The starting design is a 76-residue minibinder, two helices joined by a loop, set against a bacterial DUF2239 domain-containing protein.

Target sequence: MTHEPIVKYAFFSGEKLIAHGGLEEVATAAKRWRDERESEPLAVYSDETGRAVDLDLRGSLQDVLARLAPARDDMGADTEPPKRQGPGRPKLGVVSKEVTLLPRHWDWLAQQPGGASVTLRKLVEAARRGGGGVEAARRSQEAAYRFMSAMAGDYPGFEEASRALFAHDFGRFDQLVGPWPADVRDHVRRLVAIAARDRLAAAL

Starting design: SKELKAEYKQLLKEEADLIRQIGELKKAFEASLKNPEARDSPVVMFGLFPQYMSLKRQMDSVTKKLDEAFEKLAAQ

Modelled complex:
């Protein structure tokens, strides 16, 4: 069963992770934490972007949650369908072109289910779509770095861990962050695991 | 040369085996994505990524050697 992942948020008080989950869950936890405690440093970060999220905790919990709901203005613009002139959208069939590959490439293609033409079409289509995967991998790596910089920028080993992250040396990265405060370390490890996953998804 | 043709055939076998191993890694990766605890897991992802990088380096090396050997064979 496939679902779009819910965008998660991490609520920290100092170096402690108090709540990790959807925005409403985190906002509720942050409101209750603020109401029960005097001025403590509070920080909420988006897992997706690594950016701090400024939550307006004024008023009741109901007021807080109401400010989270997106305003859904009705469709304001006229949405008439465009008039079609002439023939409908053309159907694109396959077109034959001559290409030159190495003999071992032709041998491999001929052995594939469906043969060389079907296989080439699938590979080209996958490559054409793969640019989105590379961008996703860049975004998740950036999110990990932003969070790490904000929460661990002064920790011993931060510069070396950053170099390991950008080198995609996740084993060395994991060793370097090991001594960091547990909740910060574990969240950094989670974000970097997402970056590794996205890099693998773009590669495979 | 007899030695060059034998080298080329051995490189083709290495390439085929690397293609198989990359396919198995892809299957393991796809399986991990179906489990929400695995798909965001540092243990899983930090284990899979070095395996990929090792196979990628080996594949790049074999591909380069195959291209070089083919050029030598074509020049005979």
């Amino acid at each position: 069963m496939t679902h779009e992942p819910i965008v998660k948020y991490a609520f920290f008080s100092g170096e402690k992770l108090i709540a990790h989950g959807g925005l409403e869950e985190v906002a509720t936890a942050a409101k209750r934490w603020r109401d029960e405690r005097e001025s403590e440093p509070l920080a909420v970060y988006s897992d997706e972007t690594g950016r701090a999220v400024d939550l307006d905790l004024r008023g009741s919990l109901q007021d807080v949650l109401a400010r989270l709901a997106p305003a859904r203005d009705d469709m304001g613009a006229d949405t008439e369908p465009p008039k079609r002139q002439g023939p409908g959208r053309p159907k694109l069939g396959v077109v034959s072109k001559e290409v030159t590959l190495l003999p071992r490439h032709w041998d491999w293609l001929a052995q594939q289910p469906g043969g060389a033409s079907v296989t080439l079409r699938k590979l080209v289509e996958a490559a054409r779509r793969g640019g989105g995967g590379v961008e996703a991998a860049r975004r998740s790596q950036e999110a990990a770095y932003r969070f790490m910089s904000a929460m661990a920028g002064d920790y011993p080993g931060f510069e070396e861990a950053s170099r390991a992250l950008f080198a995609h040396d996740f084993g060395r990265f994991d060793q370097l962050v090991g001594p960091w405060p547990a909740d910060v370390r574990d969240h950094v490890r989670r974000l970097v695991a997402i970056a590794a996953r996205d890099r693998l998804a773009a590669a495979l | 040369s007899k030695e060059l043709k034998a080298e080329y055939k051995q490189l083709l076998k290495e390439e085929a085996d690397l293609i198989r191993q990359i396919g198995e890694l892809k299957k393991a990766f796809e399986a991990s994505l179906k489990n929400p605890e695995a798909r965001d897991s540092p243990v899983v992802m930090f284990g899979l990524f070095p395996q990929y990088m090792s196979l990628k380096r080996q594949m790049d090396s074999v591909t380069k050697k195959l291209d070089e050997a083919f050029e030598k064979l074509a020049a005979q």

Every structure and binding effect here comes from a predictive model, so each is at best a reasonable guess and none is a measurement.

Most of the interface lies along the target helix that carries Arg189 through Ala203, and on Leu204 just beyond it. The binder covers this stretch with Phe29, Leu33, Pro42, Met45, Phe46, Phe49 and Tyr52, while its Lys26 and Asp40 add polar contacts. At a second patch, binder Leu12, Glu15, Leu66 and Asp67 surround target Arg104, and binder Phe70 rests on target Leu102 and Pro103.

What does F29H do, placing histidine in the binder's first helix?

Prediction: The variant scores far below the starting design. Phe29 lies against target Arg197, Leu200, Ala201 and Leu204, whereas with histidine the model cannot place the binder reliably. A smaller, more polar ring probably suits this largely nonpolar surface poorly. The starting design remains the current lead.

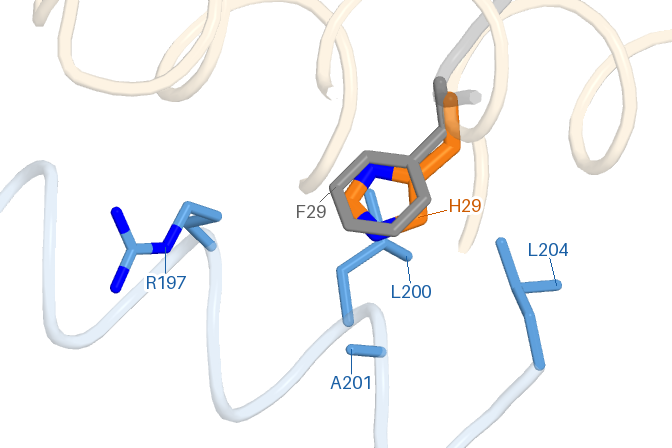
F29H beside target Arg197, Leu200, Ala201 and Leu204, with the old side chain gray, the new one orange and target residues blue. These views use one predicted model apiece and draw its polar contacts as dashes; the text follows the consensus of the predictions, so the two can differ.

How does T63S fare, removing a methyl group from the binder's second helix?

Prediction: It scores about level with the current lead and is not kept. Thr63 only grazes target Arg104, and serine makes no consistent contact. Binder Leu66 and Asp67 also lose their contacts with Arg104, which suggests that those interactions count for little.

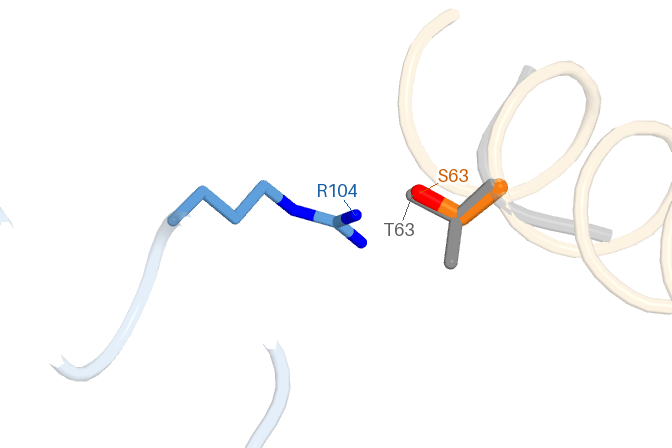
T63S near target Arg104.

What follows when F46M replaces a ring in the second helix with a flexible chain?

Prediction: This variant is far less likely to bind, by the model. Phe46 sits among target Phe170, Asp174, Val192 and Ala193, and the methionine version has no dependable docked arrangement. Methionine is also hydrophobic, so the site may need the breadth and rigidity of a ring. Phe46 stays.

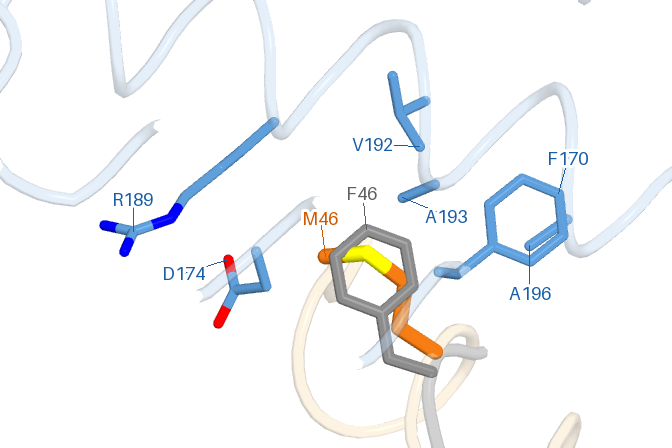
F46M among target Phe170, Asp174, Arg189, Val192, Ala193 and Ala196.

What is the effect of I19R, which brings a long, charged side chain to the first helix?

Prediction: It outperforms the current lead in silico. Ile19 scarcely reaches target Trp108, but arginine lies against it. The extra length may explain the gain, and arginine generally pairs well with aromatic rings. I19R is carried forward.

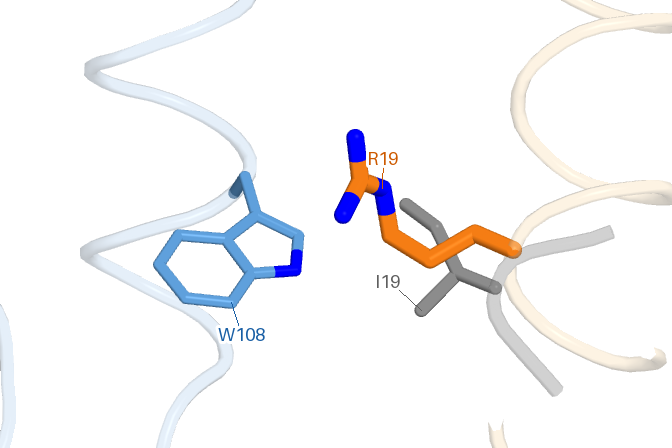
I19R next to target Trp108.

How does F70Y compare, adding a hydroxyl near the end of the second helix?

Prediction: The variant scores above the current lead. Tyrosine touches target Leu102 and Pro103 just as phenylalanine does, while binder Arg19 loses its contact with target Trp108. These contacts do not explain the improvement. The current lead now carries I19R and F70Y.

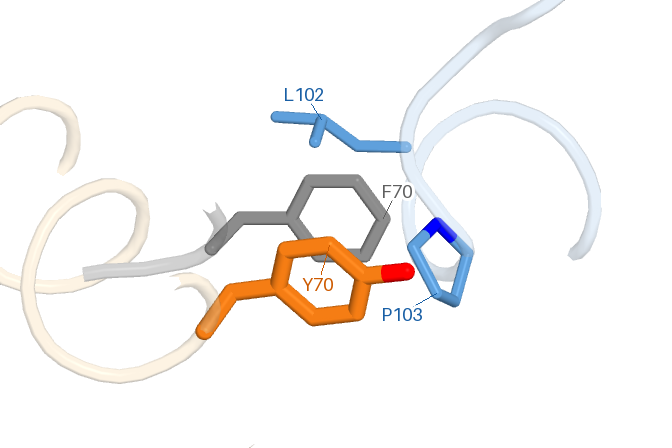
F70Y against target Leu102 and Pro103.

What happens when F29W enlarges the ring at binder position 29?

Prediction: It underperforms in silico by a wide margin. Tryptophan keeps the contacts with target Arg197, Leu200, Ala201 and Leu204. However, binder Lys26 loses its hydrogen bond to the backbone of target Leu204, and binder Asp40 no longer rests on target Ile194. The added bulk may disturb the surrounding fit, and Phe29 is retained.

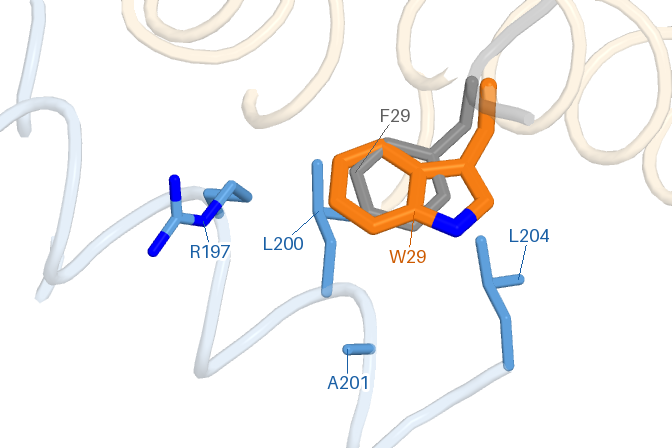
F29W with target Arg197, Leu200, Ala201 and Leu204.

What comes of D40N, which removes a negative charge from the binder's loop?

Prediction: The variant is less likely to bind, by the model. Both side chains touch target Ile194, but the aspartate's salt bridge to target Arg197 becomes a hydrogen bond from a neutral amide. Since the shape hardly changes, the charge probably matters here. Asp40 stays.

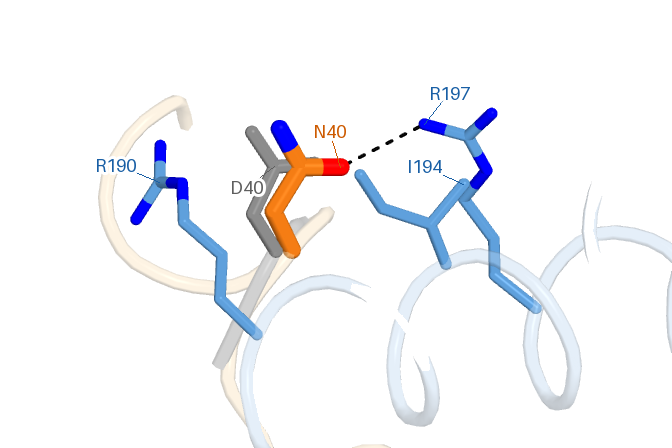
D40N near target Arg190, Ile194 and Arg197.

And what of E15Q, which removes a negative charge from the first helix?

Prediction: The result is essentially unchanged in silico. Glu15 forms a salt bridge with target Arg104, while glutamine finds no lasting partner. Binder Leu66 also leaves Arg104, and binder Tyr70 leaves target Leu102. This salt bridge appears to matter less than the one to target Arg197. The substitution is not adopted.

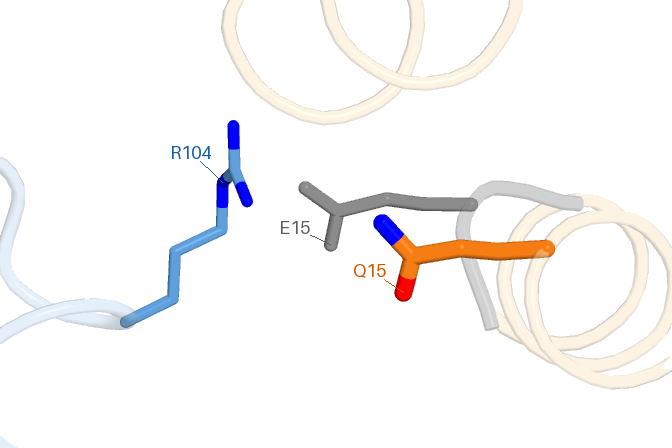
E15Q beside target Arg104.

How does the design respond to Y52V, a smaller, branched side chain in the second helix?

Prediction: It scores on a par with the current lead. Tyr52 covers target Leu200, Ala203 and Leu204, and valine reaches only the leucines. Meanwhile, binder Phe46 gains contact with target Ala196, and binder Lys56 forms a hydrogen bond to the backbone of target Ala203. These additions may offset the missing ring. The current lead keeps Tyr52.

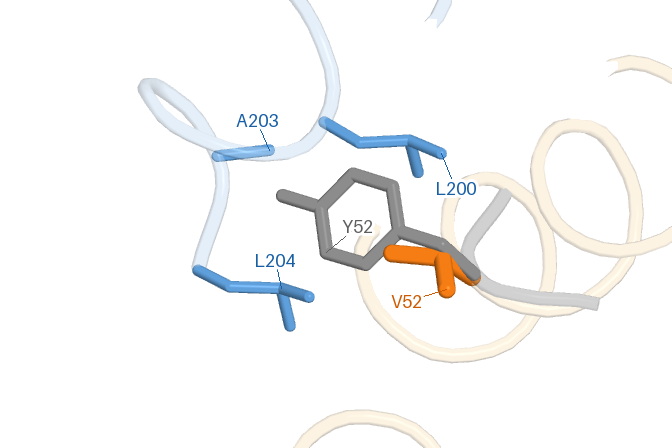
Y52V facing target Leu200, Ala203 and Leu204.

What does K26L do, exchanging a charged side chain in the first helix for a nonpolar one?

Prediction: The variant scores far below the current lead. Leucine still touches target Leu204 but cannot supply lysine's hydrogen bond to its backbone, and binder Tyr52 loses contact with that residue. New contacts from binder Glu30, Phe49 and Asp67 to target Leu204, Ala196 and Leu102, respectively, do not compensate. The hydrogen bond seems worth more than the extra packing, and Lys26 stays.

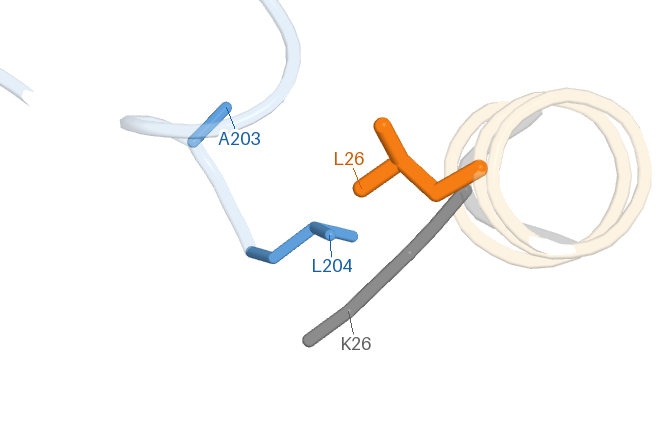
K26L near target Ala203 and Leu204.

How does Y52F fare, keeping the ring at binder position 52 without its hydroxyl?

Prediction: It underperforms the current lead in silico and is set aside. Phenylalanine preserves the contacts with target Leu200, Ala203 and Leu204, but binder Lys26 loses both its hydrogen bond and its packing with Leu204. Valine also lacks a hydroxyl and is tolerated, so the disturbance at Lys26 is a likelier cause than the missing group alone.

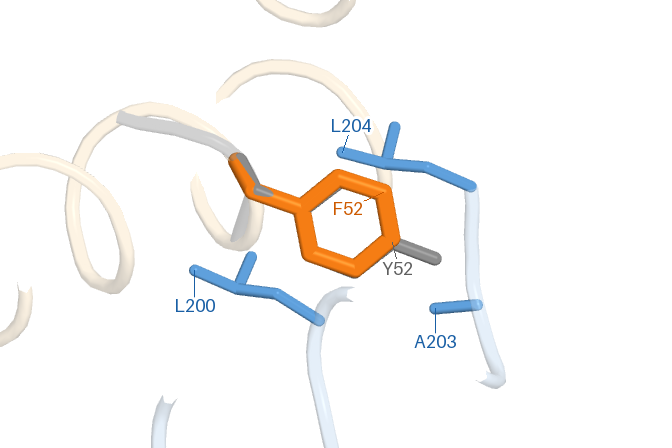
Y52F alongside target Leu200, Ala203 and Leu204.

What results when F29Y adds a hydroxyl to the ring at binder position 29?

Prediction: By the model, this variant is much less likely to bind. Tyrosine keeps phenylalanine's packing partners and adds hydrogen bonds to the backbone of target Arg197 and Ala201. At the other patch, binder Glu15, Leu66 and Asp67 all let go of target Arg104. Similar losses cost little in earlier variants, so they may not be the whole explanation; fitting a polar group here may itself be costly. Phe29 remains.

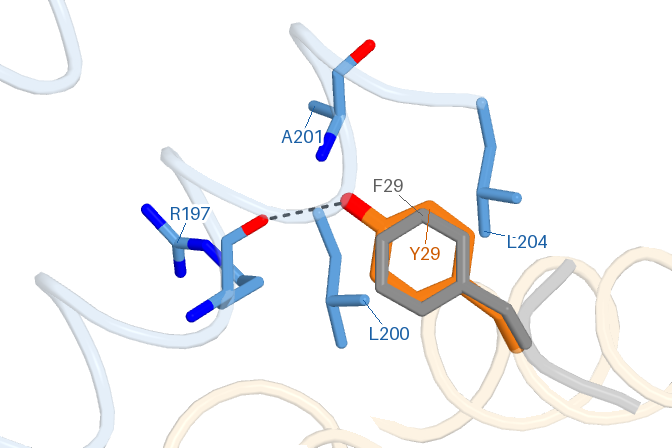
F29Y against target Arg197, Leu200, Ala201 and Leu204.

What about F29L, which is nonpolar but has no ring?

Prediction: It scores far below the current lead and is dropped. Leucine retains target Leu200, Ala201 and Leu204 but loses Arg197. Hydrophobic character alone seems insufficient, perhaps because it takes a flat ring to span this site.

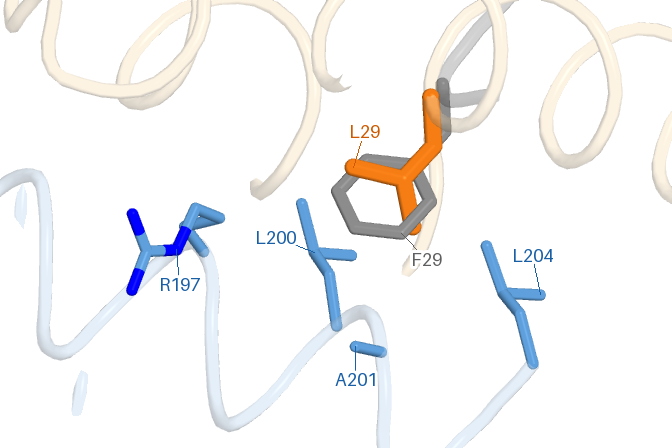
F29L among target Arg197, Leu200, Ala201 and Leu204.

How does F49Y compare, adding a hydroxyl to a ring in the second helix?

Prediction: The variant is more likely to bind, by the model. Phe49 contacts target His168, Phe170, Arg199 and Leu200. Tyrosine stays against His168, Phe170 and Leu200 and now forms a hydrogen bond with Arg199. The gain plausibly comes from reaching a polar partner while the ring remains packed. F49Y joins I19R and F70Y in the current lead.

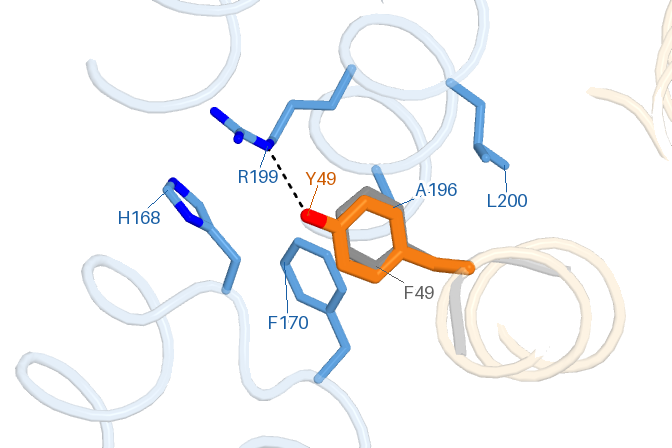
F49Y with target His168, Phe170, Ala196, Arg199 and Leu200.

What does F29H do in a design that carries these three substitutions?

Prediction: It again underperforms heavily in silico. This time there is a structure to inspect: histidine touches target Leu200, Ala201 and Leu204, but trades phenylalanine's packing against Arg197 for a hydrogen bond to its backbone. Target Leu200 also loses binder Tyr49 and gains binder Leu48. As with tyrosine at position 29, a new hydrogen bond does not appear to repay the added polarity. Phe29 is kept.

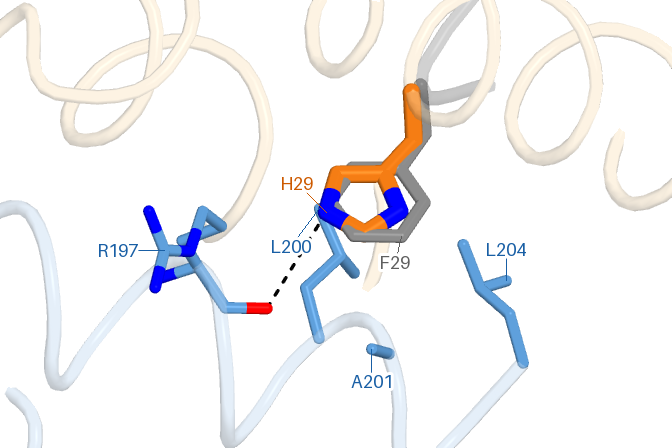
F29H next to target Arg197, Leu200, Ala201 and Leu204.

What happens when K26E reverses the charge at binder position 26?

Prediction: The variant scores below the current lead and is not retained. Lysine packs against target Leu204 and donates a hydrogen bond to its backbone, whereas glutamate only brushes that residue. Neither glutamate nor leucine offers a side-chain donor, which may be why both fall short.

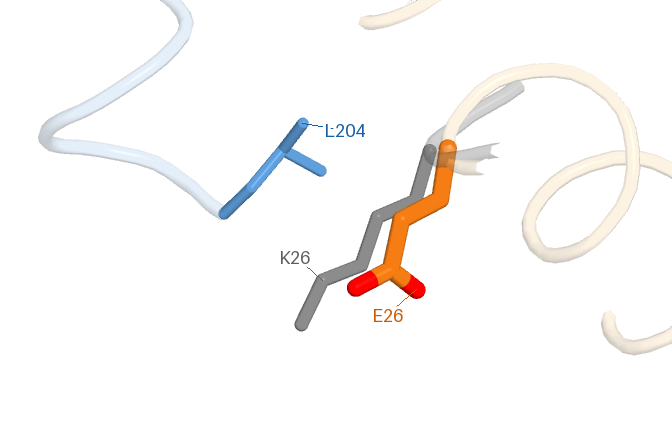
K26E beside target Leu204.

The best design overall carries I19R, F49Y and F70Y. It scores far above the starting design, and the model is confident in its interface.

Final design: SKELKAEYKQLLKEEADLRRQIGELKKAFEASLKNPEARDSPVVMFGLYPQYMSLKRQMDSVTKKLDEAYEKLAAQ

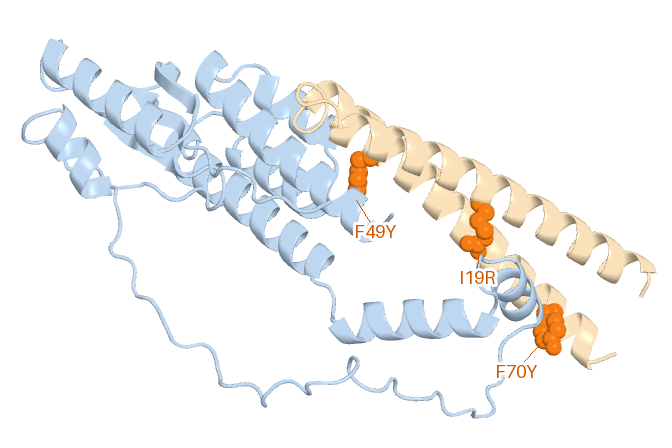
The whole final complex, with the target pale blue, the binder pale orange and the side chains changed by I19R, F49Y and F70Y as orange spheres.

The predictions favor a binder that covers the target from Arg189 to Leu204, along with nearby Phe170, using closely fitted nonpolar side chains. Binder position 29 wants phenylalanine, since larger, more polar and ringless replacements all do far worse. Position 46 strongly prefers phenylalanine to methionine, and position 49 favors a tyrosine that can reach target Arg199. Position 52 accepts tyrosine or valine but does worse with phenylalanine. Around this core, the model favors binder Lys26 as a donor to the backbone of target Leu204, and binder Asp40 as a charged partner for target Arg197.

At the second patch, the predictions favor arginine at binder position 19 and tyrosine at 70, although the final contacts explain neither preference, and individual contacts with target Arg104 appear dispensable. The changes to avoid are those that reshape binder Phe29, remove the ring of Phe46, neutralize Asp40 or break the hydrogen bond from Lys26, even when they bring new contacts elsewhere.